Binder design against a bacterial dienelactone hydrolase domain-containing protein

The target is a bacterial dienelactone hydrolase domain-containing protein.

Target sequence: MSEGRKKRQDSLKAAYGTLYTEVSQLLREADPIRLIVIGAPDDEYDPEVSTILPRLREAKSPRDVQRIVHGEFAHWFGAEIAGPATDYVGVSEDIWKAWNKFHLSA

Starting minibinder: NRPKTPREIAEGLYYLIVNLARARNHAVRSLEEAREAGDPEAMREVIADYEEESTALMRRFERDYLQ

Structure prediction before any mutation:
Amino acid sequence: MSEGRKKRQDSLKAAYGTLYTEVSQLLREADPIRLIVIGAPDDEYDPEVSTILPRLREAKSPRDVQRIVHGEFAHWFGAEIAGPATDYVGVSEDIWKAWNKFHLSA
Amino acid sequence: NRPKTPREIAEGLYYLIVNLARARNHAVRSLEEAREAGDPEAMREVIADYEEESTALMRRFERDYLQ
């Protein structure tokens, strides 16, 4: 699994380019489960970036992004650690904007 | 050299707990997928990967906070 996760991350960096790093940075800045503030490395949330990015094409609104992002955190960490979906509003709006910039630009 | 403060220990423990939860939830779902596929070798590999990852997480906490 660790080897497969790294290969998946490398493939997604190639496919999504700067969107990968933008979403990684947005999650790090939001720090929704407070890992960065206690000293976790900058790439701590990259596993969640890797599961969120392929699902962004499903989104038709910032609320859809919120459902995706919160859902991936709840999937990986469990509902109690992930917290309520309302904790993800701001980061999801920012990810929605980054996604639109990426997939709508020529 | 100097002992960790109670806050530093609590932060390390929180990091350990969160990452163990991530490893466990990933393992449970991977195990379900392997079981549905009828693949006992894949099931053993999921268990082994989980044991390795969880052991590494616990050893890191011990090294960094419980010297």

All structures and binding outcomes here are a computer model's predictions, not measurements.

The first mutant changes the binder's Arg22 to Tyr and Glu53 to Arg, and is classified as neutral for predicted affinity. On the first helix, Arg22 forms salt bridges with the target's Glu44 and Glu48 but sits near its positive Arg5. Tyrosine trades both attraction and repulsion for packing against target Trp76 and Phe77, which may even out. Arg53, on the second helix, finds no steady partner. The starting sequence remains the working design.

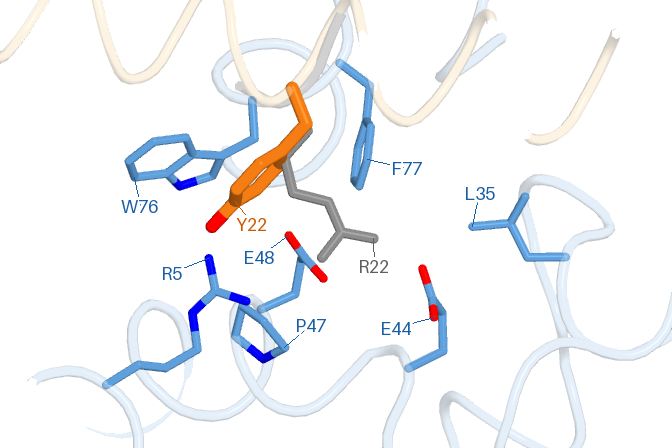
Arg22 to Tyr near target Arg5, Glu44, Glu48, Trp76 and Phe77, with the old side chain gray, the new one orange and target residues blue. The close-ups each come from a single predicted structure, whose polar contacts are dashed; the discussion ignores those that don't recur across predictions.

Glu11 to Arg with Val18 to Ile yields a looser predicted binder. In the working design, Glu11 rests against target Ile38, and Val18 against the hydrophobic patch of target Leu35, Phe77 and Ile81. The mutant cannot be placed reliably, so contacts do not explain the loss. Neither substitution is kept.

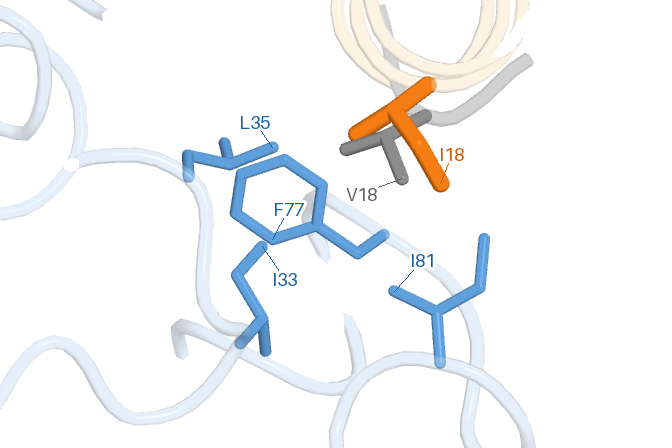
Val18 to Ile among target Ile33, Leu35, Phe77 and Ile81.

Next come Glu11 to Gly and Asn19 to Ile, and the computed verdict is a loss. Glycine removes the side chain that meets target Ile38 and tends to destabilize helices, while isoleucine cannot reproduce Asn19's hydrogen bond to target Glu44. Either could matter, but the binding geometry is uncertain. Both are dropped.

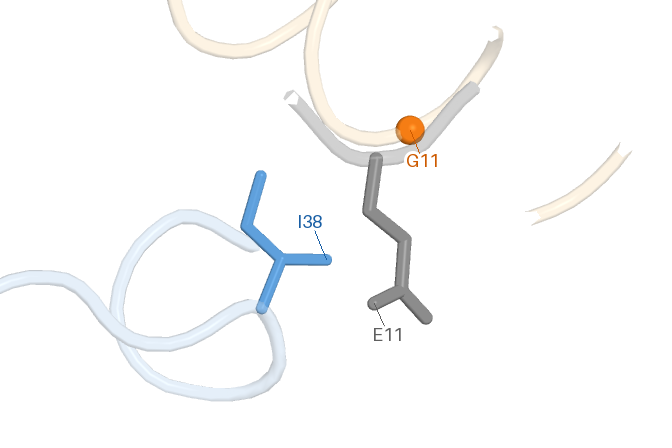
Glu11 to Gly beside target Ile38.

Val18 to Ile with Asp49 to Trp is classified as reducing predicted affinity, and is set aside. Tryptophan displaces the aspartate that hydrogen-bonds to the backbone of target Met1, and again no dependable complex emerges. Both mutants carrying Ile18 lose, hinting that the hydrophobic patch leaves little room, though neither tests it alone.

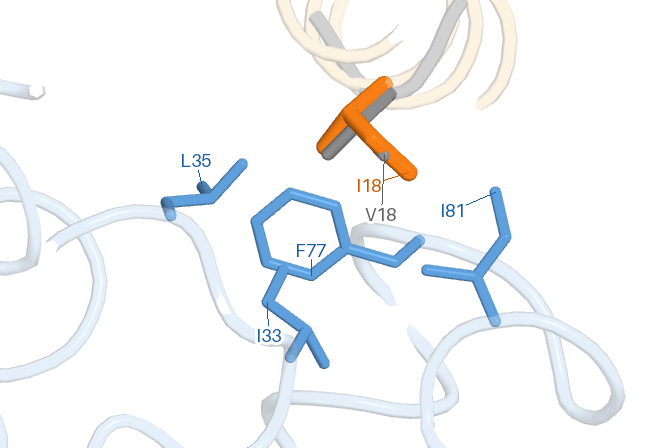
Val18 to Ile facing target Leu35, Phe77 and Ile81.

Tyr15 to Leu and Asn25 to Leu, applied to the working design, yield a tighter predicted binder. Tyr15 lies against target Ile38 and Ala40 and hydrogen-bonds to Glu44, whereas leucine only grazes the target. Leu25 exchanges a hydrogen bond to the backbone of target Trp76 for packing on that residue and His75. Nearby, binder Tyr14 reaches target Ile81 and binder Ala21 reaches target Phe77, so the helix may settle differently. Neither substitution can be credited alone, and both are carried forward.

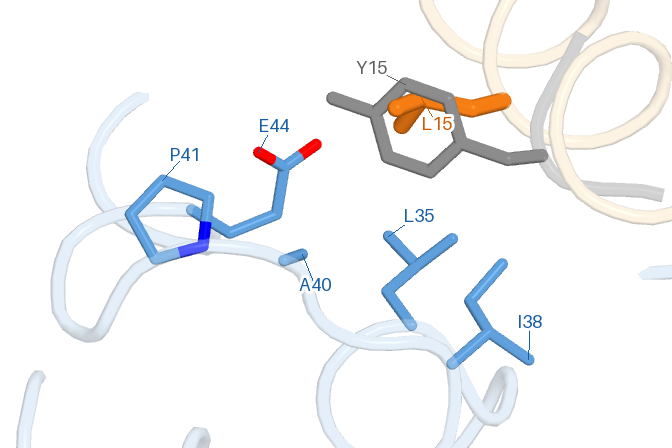
Tyr15 to Leu near target Leu35, Ile38, Ala40 and Glu44.

For Val18 to Ala with Arg29 to Tyr, the computed verdict is a gain. The smaller alanine still touches target Leu35 and Phe77. Where Arg29 only skims the surface, tyrosine hydrogen-bonds to target His75 and lies against both it and Trp76. Binder Asn19 also recovers its bond to target Glu44. A closer fit at 18, an aromatic anchor at 29, or both may be responsible, and the pair joins the working design.

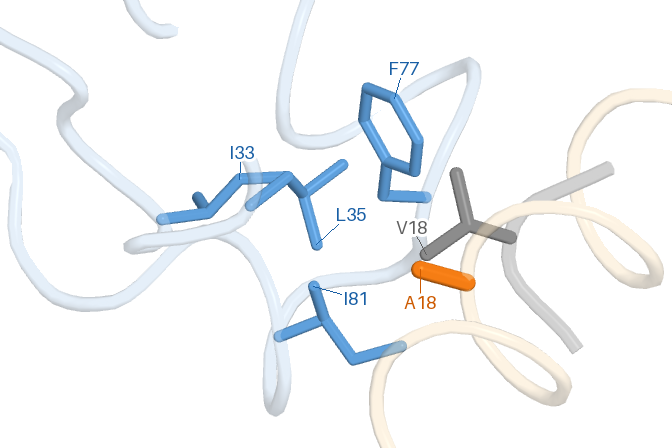
Val18 to Ala among target Ile33, Leu35, Phe77 and Ile81.

Leu25 to Asn, a return to the starting residue, yields a tighter predicted binder and is kept. The hydrogen bond to the backbone of target Trp76 returns, while binder Leu15 gains contact with target Ala40 and binder Ala18 with target Ile81. This bond appears to be worth more than leucine's packing. It also suggests that the earlier gain came from Leu15: an improved double mutant can carry an unhelpful passenger.

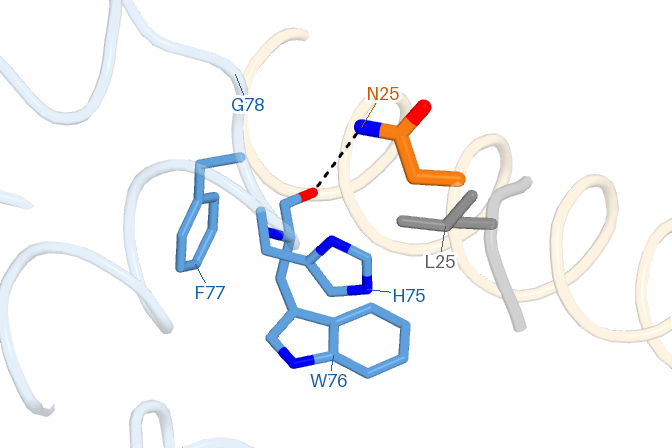
Leu25 to Asn beside target His75, Trp76, Phe77 and Gly78.

Asn19 to Asp is classified as affinity-reducing in the model, and is discarded. The shape hardly changes, but a hydrogen-bond donor to target Glu44 becomes a negative charge beside it. Repulsion and the missing bond are the likely causes.

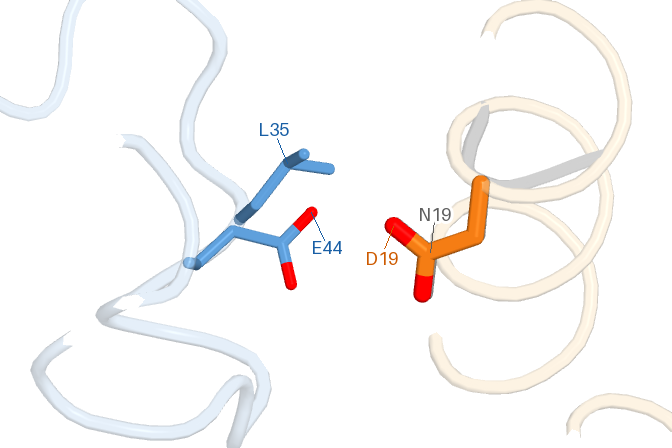
Asn19 to Asp near target Leu35 and Glu44.

Leu15 to Glu with Ala21 to Val yields a far looser predicted binder. Glutamate keeps leucine's contacts with target Leu35, Ile38 and Ala40, but brings a charge onto that nonpolar surface, close to target Glu44. Valine presses against target Phe77 and Ile81, which alanine scarcely reaches, and binder Tyr29 loses its bond to the backbone of target His75. Charge, crowding or both could be at fault, and neither substitution stays.

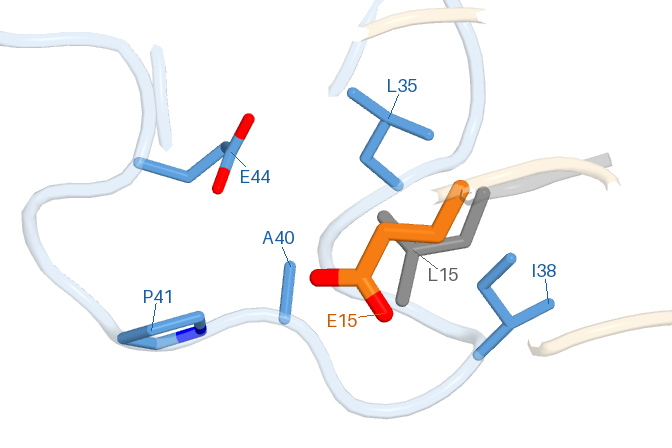
Leu15 to Glu near target Leu35, Ile38, Ala40 and Glu44.

Glu11 to Asp receives a computed verdict of neutral. The shorter side chain still meets target Ile38, so exact length seems unimportant here. The working design retains Glu11.

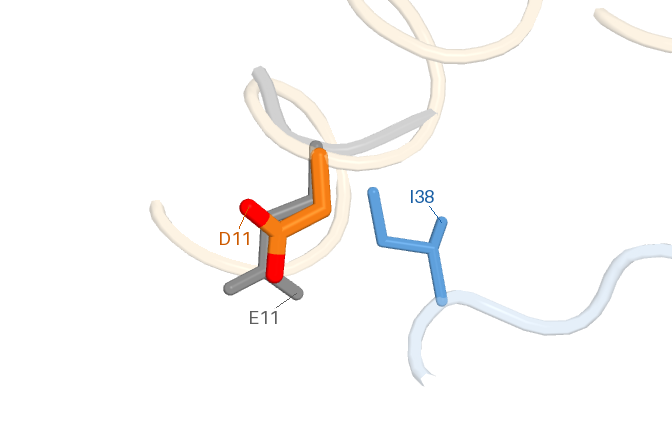
Glu11 to Asp beside target Ile38.

Ala18 to Glu with Asp49 to Arg is classified as sharply reducing predicted affinity, and is dropped. There is no trustworthy pose to inspect. Since Asp49 only brushes target Ser2, while Ala18 faces target Leu35, Phe77 and Ile81, forcing a charge into that hydrophobic patch is the more plausible cause.

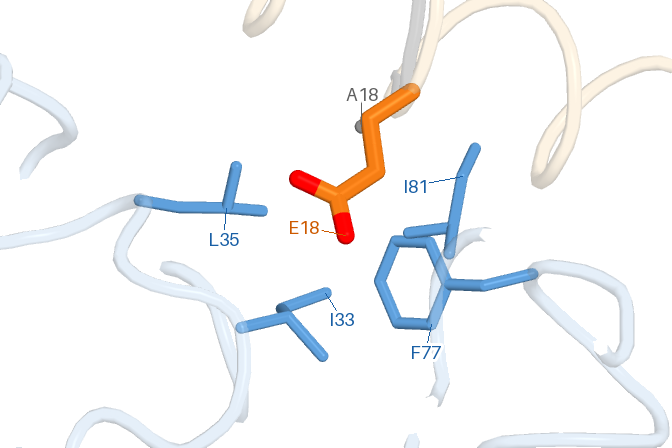
Ala18 to Glu, laid onto the working design's pose, among target Leu35, Phe77 and Ile81.

Arg22 to Trp yields a binder predicted to be about equivalent to the working design. The salt bridges to target Glu44 and Glu48 disappear, but the indole hydrogen-bonds to Glu48 and spreads across target Arg5, Pro47, Trp76 and Phe77. Broader packing apparently offsets the lost charge pairing. Arg22 stays.

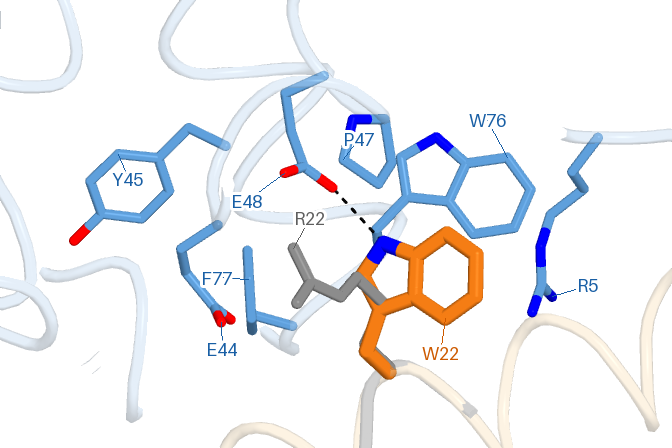
Arg22 to Trp among target Arg5, Glu44, Pro47, Glu48, Trp76 and Phe77.

When Asn19 to His accompanies Arg22 to Trp, the computed verdict is neutral. Tryptophan makes the same contacts as before, and histidine preserves the hydrogen bond to target Glu44 while also leaning on it. Binder Leu15 loses touch with target Ala40. With no net benefit, neither substitution is adopted.

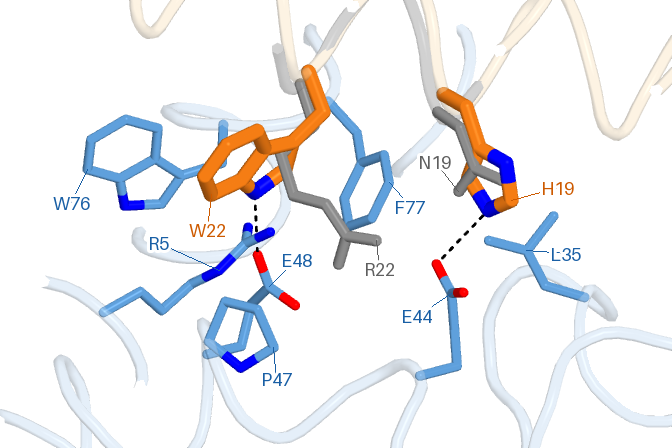
Arg22 to Trp and Asn19 to His near target Glu44, Glu48, Trp76 and Phe77.

Asn25 to Ile is classified as reducing predicted affinity. Like leucine, isoleucine lies against target His75 and Trp76 but has no side-chain donor for the Trp76 backbone. Binder Tyr29 also loses its bond to the backbone of target His75, and new contacts elsewhere apparently fail to compensate. This strengthens the case for Asn25, which is retained.

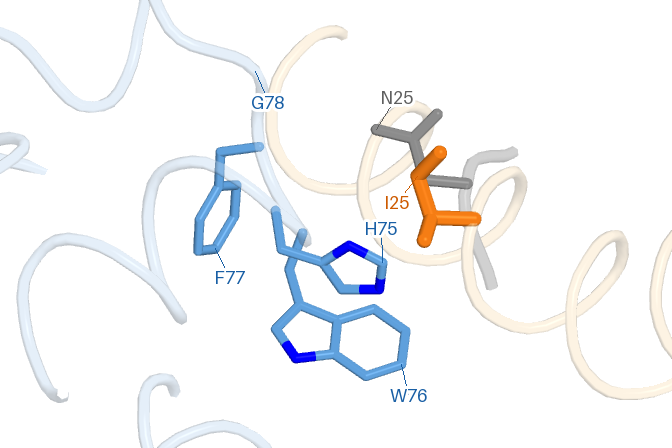
Asn25 to Ile beside target His75, Trp76, Phe77 and Gly78.

Asn19 to His, applied alone, yields about the same predicted binding as the working design. The bond to target Glu44 survives, and added packing there may balance binder Leu15's lost contact with target Ala40. Asn19 stays, though histidine seems able to do the same job.

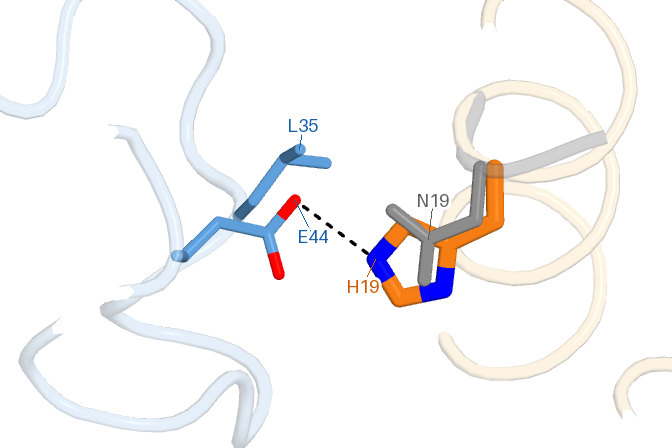
Asn19 to His near target Leu35 and Glu44.

For Asn19 to Tyr with Asn25 to Tyr, the computed verdict is a large loss. Tyr19 still bonds to target Glu44, but Tyr25 gives up the backbone bond to lie across target Trp76, Phe77 and Gly78. Binder Leu15 and Ala18 both shed hydrophobic contacts, suggesting that one or both rings prop the helix away from the surface. Neither is kept.

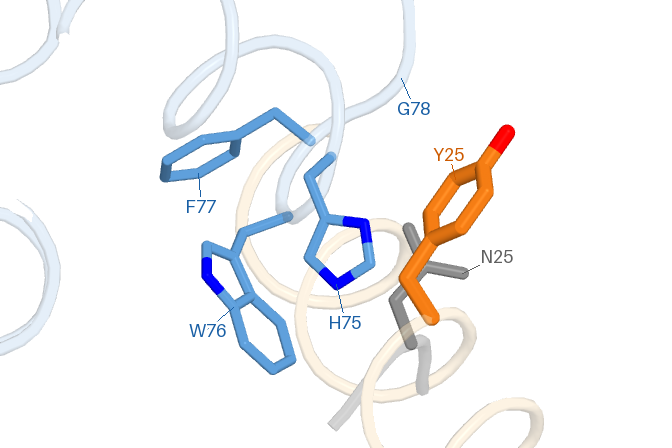
Asn25 to Tyr beside target His75, Trp76, Phe77 and Gly78.

Arg22 to Glu with Asn25 to Asp is classified as strongly affinity-reducing in the model, and is discarded. No reliable complex is predicted, so any explanation rests on chemistry. Glu22 would face the negative target Glu44 and Glu48, and a charged Asp25 could not donate a hydrogen bond to the backbone of target Trp76.

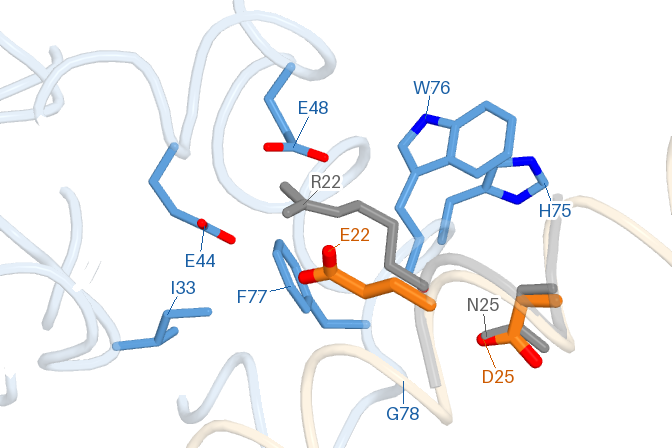
Arg22 to Glu and Asn25 to Asp, laid onto the working design's pose, near target Glu44, Glu48 and Trp76.

Tyr29 to Arg with Glu52 to Ser yields a looser predicted binder and is not adopted. Arginine keeps a hydrogen bond to target His75, but loses tyrosine's packing on that residue and the bond to its backbone. Binder position 52 has no stable target contact in either form, so removing the ring is the likelier cause.

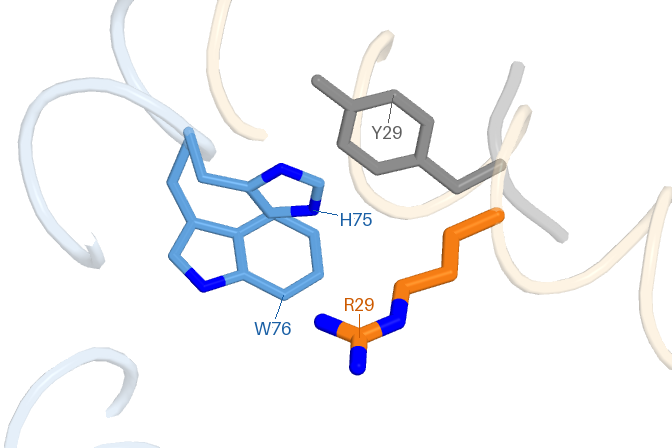
Tyr29 to Arg beside target His75 and Trp76.

His26 to Glu with Tyr29 to Leu receives a computed verdict of loss. Glu26 gives up histidine's contact with target Trp76, while forming a salt bridge to target Arg5 and a hydrogen bond to Ser2. Leu29 still meets target Trp76 but lets go of His75. The attractive new charge pair apparently cannot cover these losses, and both substitutions are dropped.

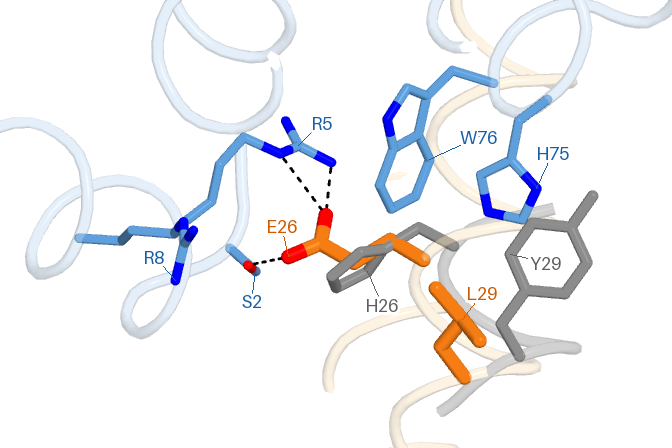
His26 to Glu and Tyr29 to Leu near target Ser2, Arg5, His75 and Trp76.

The best design overall carries Tyr15 to Leu, Val18 to Ala and Arg29 to Tyr. It is predicted to bind far better than the start, with a confidently modelled interface.

Final sequence: NRPKTPREIAEGLYLLIANLARARNHAVYSLEEAREAGDPEAMREVIADYEEESTALMRRFERDYLQ

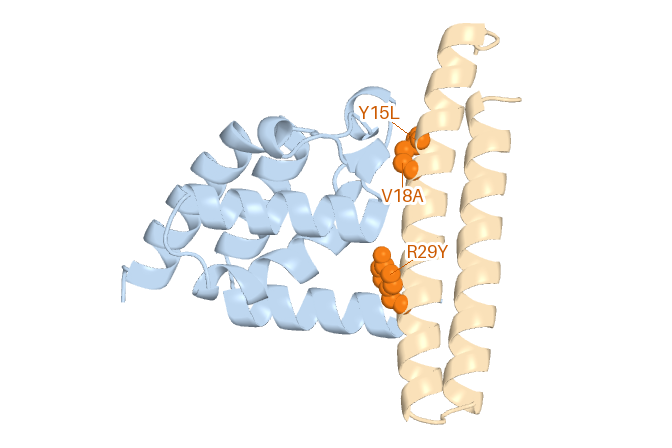
The final complex, with the target pale blue, the binder pale orange and the side chains that differ from the start as orange spheres.

The predictions favor a binder whose first helix covers the target's hydrophobic surface with modestly sized side chains. Binder Leu15 meets target Leu35, Ile38 and Ala40, and binder Ala18 fits against target Leu35, Phe77 and Ile81, although neither substitution is tested alone. Beside them, Glu or Asp at 11 touches target Ile38, and the unvaried Tyr14 adds packing and a bond to the backbone of target Ile33.

Farther along, the predictions favor specific hydrogen bonds: Asn or His at 19 for target Glu44, Asn at 25 for the backbone of target Trp76, and probably Tyr at 29 for target His75. Position 22 accepts either arginine, which pairs with target Glu44 and Glu48, or a large aromatic that covers target Trp76 and Phe77. Binder His26 and Glu53 engage target Arg5. The changes to avoid are, most clearly, aspartate at 19 and hydrophobic replacements for Asn25. Paired substitutions also warn against negative charge at 15, 18, 22 or 25, extra bulk at 18, and giving up the tyrosine at 29.